Q: The target is a DUF427 domain-containing protein, with this sequence: MTQTGEKLTIRDARTGRTIAEARADQYQKVEGNWYIDPAAVEQRVLKTTAHEYRCPYKGRCFYVDFEDGGDRTERVAWIYDDPKPGWEHIKGQYGFYAGETAAKFGKTREDARP

The starting minibinder is: MKYHPGPPQEPEEVLSSKVFKVSKNSFIKIDKAIDVFGEKQVEVIIFDKNGKILFHTAFYEDYLLKMSLEELLDFVIKNYPDYIKEQ

Computed backbone of the complex, before any changes:
């Protein structure tokens, strides 16, 4: 599992294709989940969908799918476009489940530590 | 109150599920489910006759988890009326 302060690499669990490669200054961990700056995410393989989810605490987000060359994995990420007061720091970052949670959902995985 | 810090994924098990037609153009799907962590959840999706999702949320609060699907319907209509289309 990646610890905060390390390089963070996120892959689509089904294909192994890279979704994100983030330096320590390009991501944060919030409530146990990764929030990654768009500059560190391979946006060409991510499709923000019209499927909104409203968190009672954090506000509105949209699910993001992985899609590359006909391979698709639904709900690999989310993006809060309208966070509630107190959550502004995650606005526009790509959210990903982390560690064992990500492994249980089977949508994404992190690279192993060297 | 328990909550999970990220948006829902596919549940491990759906315990009960119903789609309610609340008007000509508004439908509410309510699922009581168990997530992959073994935690109970209520998922609510409000959608139109064309299947467009107008609202999606999940609840983990004990008092909501204990409601029947019909009680949850009444709760949703009372608390989220702006997402229910009459036309």
């Amino acid at each position: 599992m990646t610890q905060t302060g390390e390089k963070l690499t996120i892959r689509d669990a089904r294909t192994g294709r890279t979704i994100a490669e983030a330096r320590a200054d390009q991501y944060q961990k919030v409530e146990g989940n990764w929030y990654i700056d768009p500059a560190a995410v391979e946006q060409r393989v991510l499709k923000t969908t019209a499927h909104e989810y409203r968190c009672p605490y954090k506000g509105r987000c949209f699910y993001v799918d992985f899609e590359d060359g006909g391979d698709r994995t639904e709900r690999v990420a989310w993006i809060y476009d309208d966070p509630k007061p107190g959550w502004e720091h995650i606005k526009g970052q790509y959210g990903f489940y982390a560690g064992e949670t990500a492994a249980k959902f089977g949508k994404t995985r992190e690279d192993a530590r060297p | 109150m328990k909550y999970h810090p990220g948006p829902p994924q596919e549940p491990e098990e759906v315990l009960s599920s119903k789609v309610f037609k609340v008007s000509k153009n508004s439908f509410i799907k309510i699922d009581k489910a168990i997530d992959v962590f073994g935690e109970k959840q209520v998922e609510v999706i409000i959608f139109d006759k064309n299947g467009k999702i107008l609202f999606h949320t999940a609840f983990y609060e004990d008092y909501l988890l204990k409601m029947s699907l019909e009680e949850l319907l009444d709760f949703v209509i009372k608390n989220y009326p702006d997402y229910i289309k009459e036309q």

A: Every structure and binding outcome discussed here is computed rather than measured.

Q: The binder's loop residue Phe37 rests against target Thr101, Lys104 and Phe105. Might p.Phe37Leu be expected to bind more poorly?

A: No, it is predicted to bind better, and it becomes the current lead. Leucine keeps the Lys104 and Phe105 contacts, while binder His4 and Pro8 gain hydrogen bonds to target Tyr97 and Arg75, respectively. A smaller hydrophobic side chain may settle more easily against this helical patch.

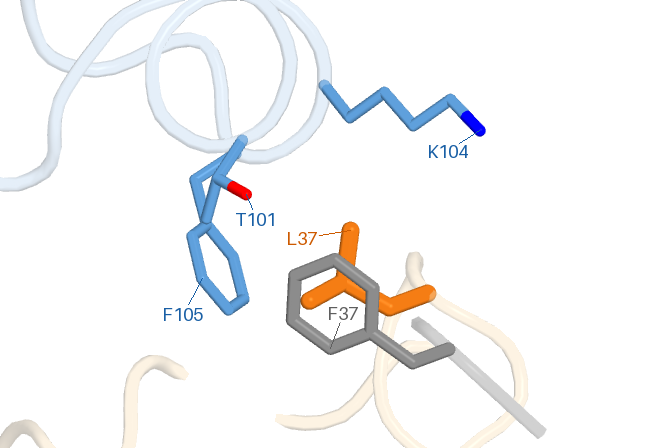
The p.Phe37Leu site with target Thr101, Lys104 and Phe105, showing the old side chain in gray, the new in orange and target residues in blue. The close-ups each come from a single predicted structure, whose polar contacts are dashed; a bond that most other predictions lack is treated as absent in the text.

Q: Binder Ala58, on a strand, only grazes target Tyr53. Suppose p.Ala58Tyr is introduced. What happens?

A: Predicted binding weakens greatly. The tyrosine reaches target His51 and Tyr63, but binder His4 leaves target Tyr97 and Phe105. The large ring may force the binder to shift.

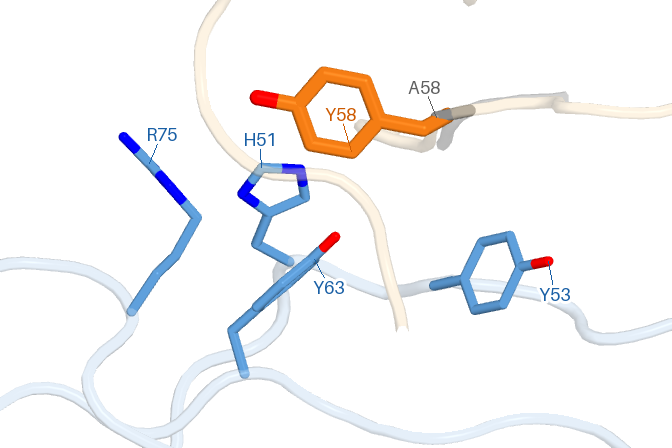
The p.Ala58Tyr site with target His51, Tyr53, Tyr63 and Arg75, the old binder overlaid on the new pose.

Q: Binder loop residue Gln9 hydrogen-bonds to the target's Arg75 backbone and touches Tyr97, Phe105 and Lys107. Is binding preserved, improved or reduced by p.Gln9Leu?

A: Reduced, in the prediction. Leucine keeps those neighbors, adds target Tyr63 and bonds to Arg75 through its backbone, but binder Pro8 loses its own bond to Arg75. This partly charged site probably prefers a polar side chain.

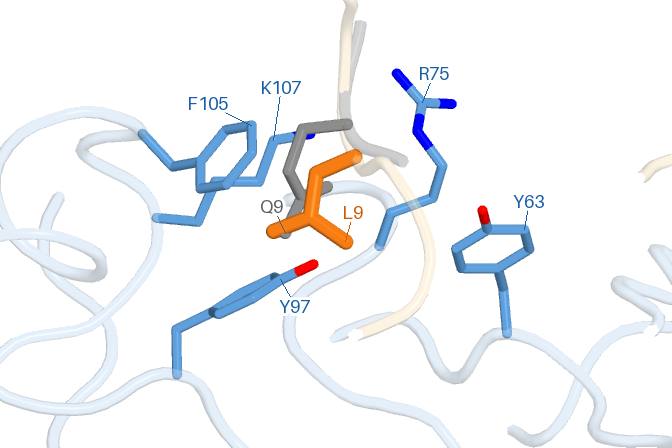
The p.Gln9Leu site with target Tyr63, Arg75, Tyr97, Phe105 and Lys107.

Q: Binder Ile53, in a loop, leans on target His51. What is the expected outcome of p.Ile53Thr against the current lead?

A: Binding is likely impaired. Threonine makes no lasting contact with the target, perhaps because it is too short and polar to cover the histidine ring.

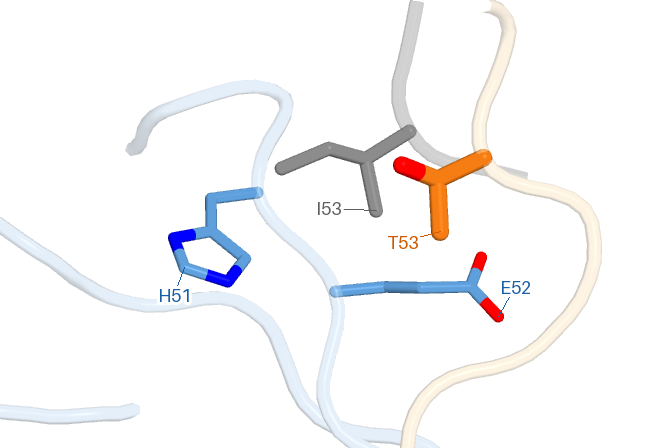
The p.Ile53Thr site with target His51 and Glu52.

Q: Binder Pro7 nestles among target Tyr53, Cys61, Tyr63 and Trp78, with a backbone hydrogen bond to Tyr97. Would I regret ordering p.Pro7Arg?

A: Probably, as predicted binding is far worse. The mutant has no reliable bound position. A long, charged side chain seems ill suited to an aromatic pocket that holds a compact ring.

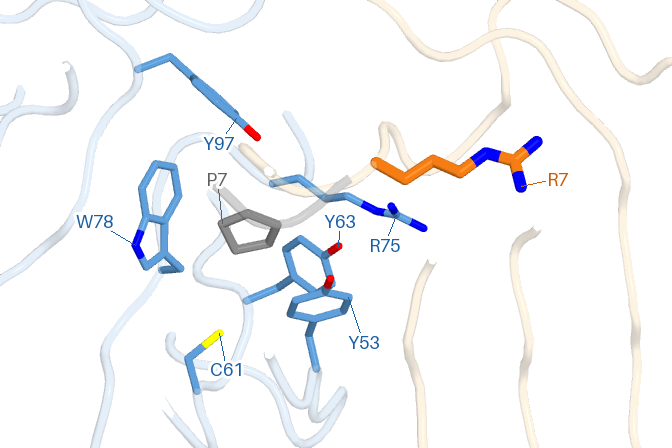
The p.Pro7Arg mutant overlaid on the earlier pose, with target Tyr53, Cys61, Tyr63, Arg75, Trp78 and Tyr97.

Q: Binder strand residue His56 hydrogen-bonds to target His51, lies against His51, Tyr53 and Tyr63, and pairs backbones with Arg54. Might p.His56Asn bind more poorly?

A: Yes, poorer binding is expected. Asparagine retains the His51 interactions but loses the tyrosines and the backbone pairing. The histidine ring apparently supplies packing that a small amide cannot.

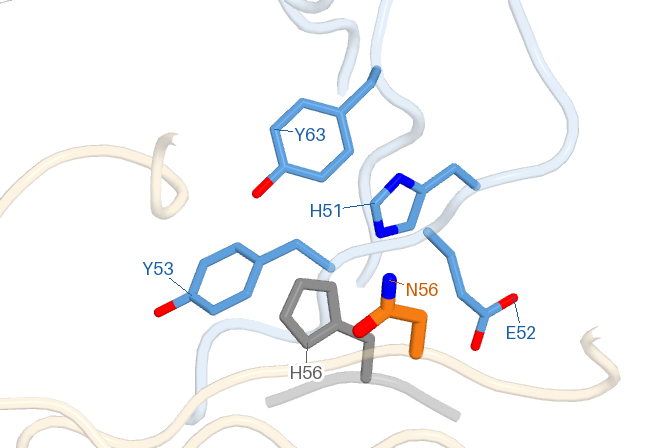
The p.His56Asn site with target His51, Glu52, Tyr53 and Tyr63.

Q: Binder Tyr83, in a loop, hydrogen-bonds to target Arg54. Suppose we take away its hydroxyl with p.Tyr83Phe?

A: Predicted binding hardly changes, and the current lead stays. Phenylalanine lies against Arg54 instead, so the hydrogen bond looks dispensable, or the packing makes up for it.

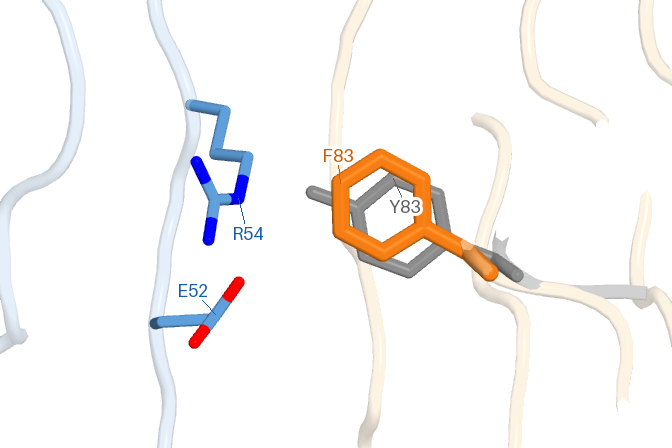
The p.Tyr83Phe site with target Glu52 and Arg54.

Q: Binder Tyr3 hydrogen-bonds to target Glu31 and touches Tyr57. Binder Pro5 touches Glu31 and bonds through its backbone to Asn33 and Lys58, while binder Thr57 bonds to the Arg54 backbone. How does binding fare with p.Tyr3Arg + p.Pro5Thr + p.Thr57Trp?

A: It is predicted to fall sharply. Arg3 forms a salt bridge with target Glu31 but sits near the like-charged Lys58, and Thr5 adds a side-chain bond to Asn33. Trp57 trades the Arg54 bond for packing on target Tyr53, Cys55, Pro56 and Tyr57. Repulsion, a looser loop or crowding could each contribute, and no substitution can be singled out.

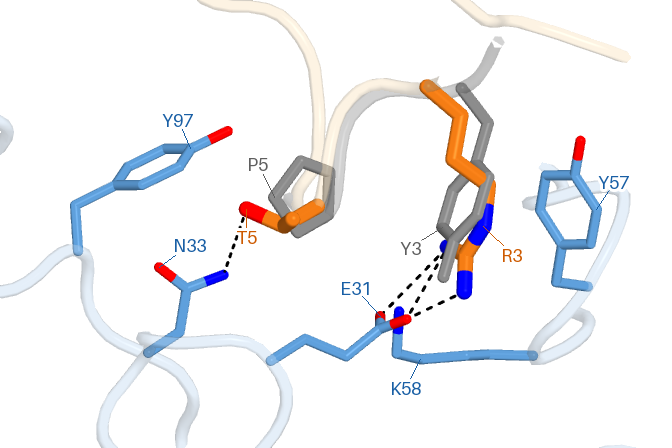
The p.Tyr3Arg and p.Pro5Thr sites with target Glu31, Asn33, Tyr57, Lys58 and Tyr97.

Q: Binder Pro8 touches target Tyr53 and makes backbone bonds to Tyr63 and Arg75. Binder Glu10 forms salt bridges with Arg75 and Lys107, though it is near Glu74. With Tyr3 again beside target Glu31 and Tyr57, what is expected of p.Tyr3Val + p.Pro8Glu + p.Glu10Arg?

A: Binding is likely much impaired, and no convincing complex emerges. Reversing a charge beside positive residues, freeing the loop and removing an aromatic ring are all plausible causes, but they cannot be separated here.

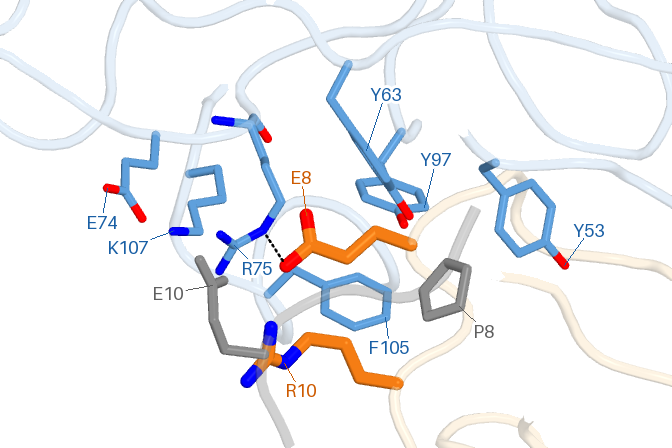
The p.Pro8Glu and p.Glu10Arg sites with target Tyr53, Tyr63, Glu74, Arg75, Tyr97, Phe105 and Lys107.

Q: Binder Tyr3 meets target Glu31 and Tyr57, Leu37 meets Lys104 and Phe105, and Ile53 meets His51. Would I regret ordering p.Tyr3Trp + p.Leu37Gln + p.Ile53Tyr?

A: Probably, since computed binding gets worse. Trp3 bonds to the target's Glu31 backbone but leaves Tyr57, Gln37 moves over to Tyr97 and Thr101, and the binder's new Tyr53 still touches His51. Losing hydrophobic cover on target Phe105 may matter, though the other substitutions could be responsible.

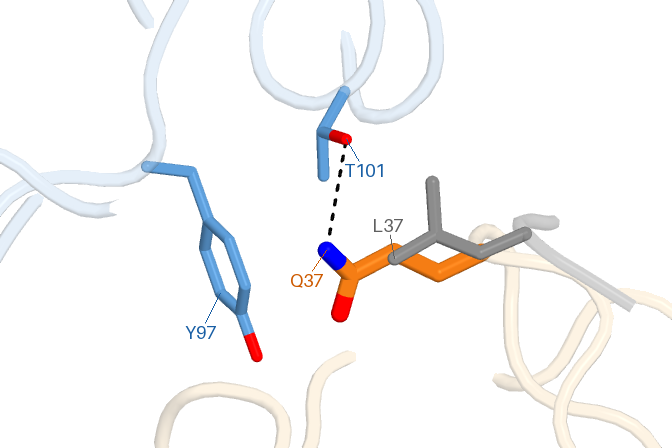
The p.Leu37Gln site with target Tyr97 and Thr101, the old binder overlaid on the new pose.

Q: Back at binder Pro7, in the pocket of target Tyr53, Cys61, Tyr63 and Trp78, might p.Pro7Asn bind more poorly?

A: Yes, far poorer binding is expected, again without a dependable pose. Asparagine is much smaller than arginine, so bulk alone seems an unlikely explanation. Both lack proline's nonpolar ring and its restraint on the backbone.

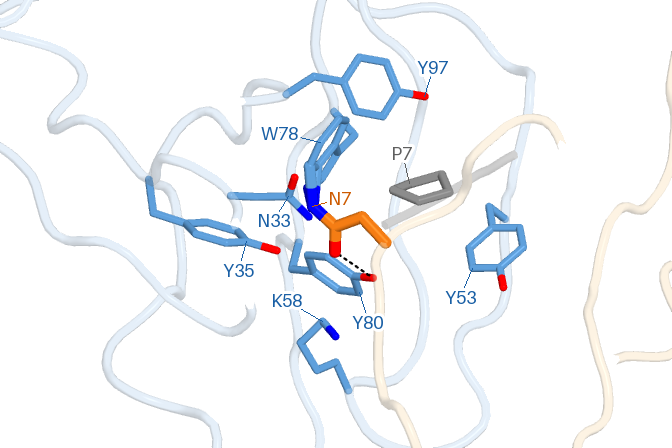
The p.Pro7Asn site with target Asn33, Tyr35, Tyr53, Lys58, Trp78, Tyr80 and Tyr97.

Q: Binder Phe55, on the strand, rests against target Arg54. Suppose p.Phe55Leu is introduced?

A: Predicted binding improves, and this mutant becomes the current lead, carrying Leu37 with it. Leucine still lies against Arg54, perhaps fitting its aliphatic stem better, but the contacts do not explain the gain. Binder Ile53 actually slips away from target His51, and binder His4 from Tyr97 and Phe105, so such losses are not always costly.

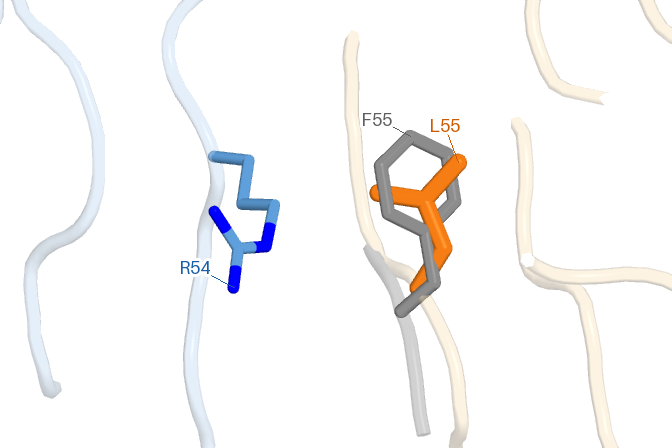
The p.Phe55Leu site with target Arg54.

Q: Binder Gln9 still bonds to the target's Arg75 backbone and touches Tyr97, Phe105 and Lys107. Is binding preserved, improved or reduced by p.Gln9Glu?

A: Preserved, by prediction, so the current lead is unchanged. Glutamate keeps those neighbors and exchanges the hydrogen bond for a salt bridge with target Lys107. The trade seems even, which fits a preference for polar residues here.

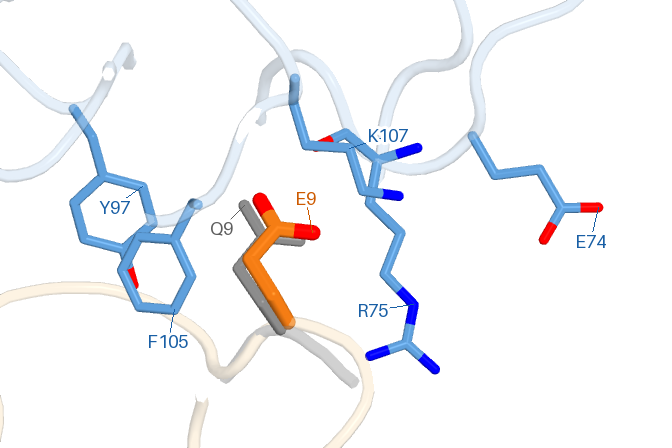
The p.Gln9Glu site with target Glu74, Arg75, Tyr97, Phe105 and Lys107.

Q: Binder loop residue His4 now hydrogen-bonds to target Glu31 and touches Tyr57, Gln9 sits as before, and Ile53 just brushes His51. What is expected of p.His4Tyr + p.Gln9Glu + p.Ile53Leu?

A: Binding is likely improved, and all three substitutions enter the current lead. Tyr4 keeps a backbone bond to target Glu31 and spreads over Cys55, Pro56 and Tyr57. Glu9 pairs with Lys107, Leu53 restores packing on His51, and binder Glu61 reaches target Tyr57. Since p.Gln9Glu alone changes little, the added packing may be what helps, but neither of the other substitutions is tested alone.

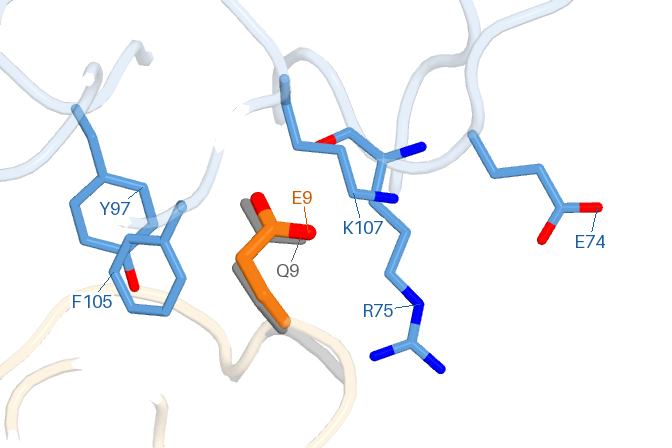
The p.Gln9Glu site in this mutant, with target Glu74, Arg75, Tyr97, Phe105 and Lys107.

Q: Binder Pro7 still occupies the pocket of target Tyr53, Cys61, Tyr63 and Trp78. Would I regret ordering the hydrophobic p.Pro7Leu?

A: Probably, because modelled binding is far worse. Leucine keeps target Tyr53 and the backbone bond to Tyr97 but loses the rest of the pocket, and binder Pro8 loses its hold on Tyr53, Tyr63 and Arg75. Together with arginine and asparagine, this suggests that the site needs proline's shape and rigidity, beyond mere hydrophobicity.

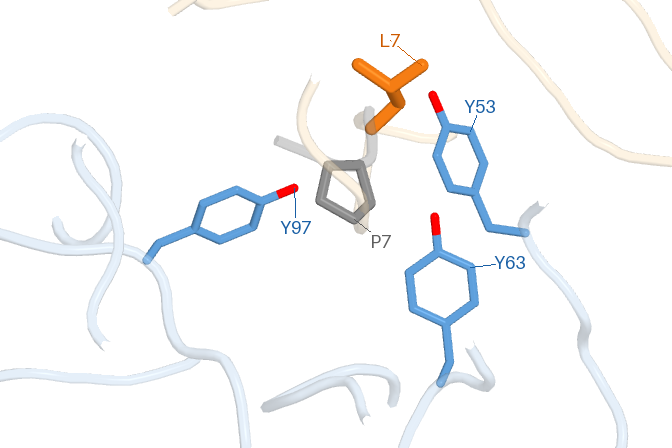
The p.Pro7Leu site with target Tyr53, Tyr63 and Tyr97, the old binder overlaid on the new pose.

Q: Binder Val36, in a loop, lies against target Lys104 and Phe105. Might p.Val36Asp bind more poorly?

A: Yes, much poorer binding is expected. Aspartate touches only Phe105, and it is binder Glu12 that pairs with Lys104. Binder Tyr4 and Pro8 also lose their backbone bonds to target Glu31 and Arg75. Placing a carboxylate against an aromatic ring is probably costly.

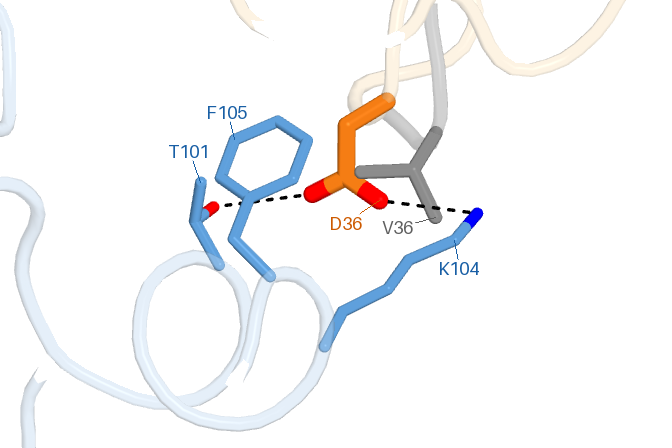
The p.Val36Asp site with target Thr101, Lys104 and Phe105, the old binder overlaid on the new pose.

Q: Which design comes out best overall?

A: The one with p.His4Tyr + p.Gln9Glu + p.Phe37Leu + p.Ile53Leu + p.Phe55Leu, which is predicted to bind far better than the start.

Its sequence is: MKYYPGPPEEPEEVLSSKVFKVSKNSFIKIDKAIDVLGEKQVEVIIFDKNGKLLLHTAFYEDYLLKMSLEELLDFVIKNYPDYIKEQ

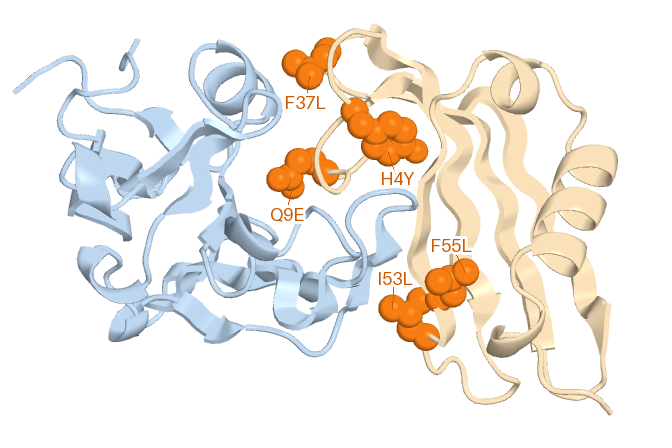
The final complex, with the target pale blue, the binder pale orange and side chains that differ from the start as orange spheres.

Q: What does this target want from a binder?

A: The predictions favor proline at binder position 7, in the pocket of target Tyr53, Cys61, Tyr63 and Trp78, with Pro8 adding backbone bonds. Beside target Arg75 and Lys107, they favor glutamine or glutamate at position 9. Tyr4 and Glu10 belong to the best design, though their individual worth is untested.

Against the target's Lys104 and Phe105, they favor modest hydrophobic side chains, Val36 and Leu37. Along the target's His51 to Arg54, they favor isoleucine or leucine at binder position 53, leucine at 55 and histidine at 56, with either tyrosine or phenylalanine at 83.

They argue against replacing Pro7, or putting leucine at 9, aspartate at 36, threonine at 53, asparagine at 56 or a bulky ring at 58.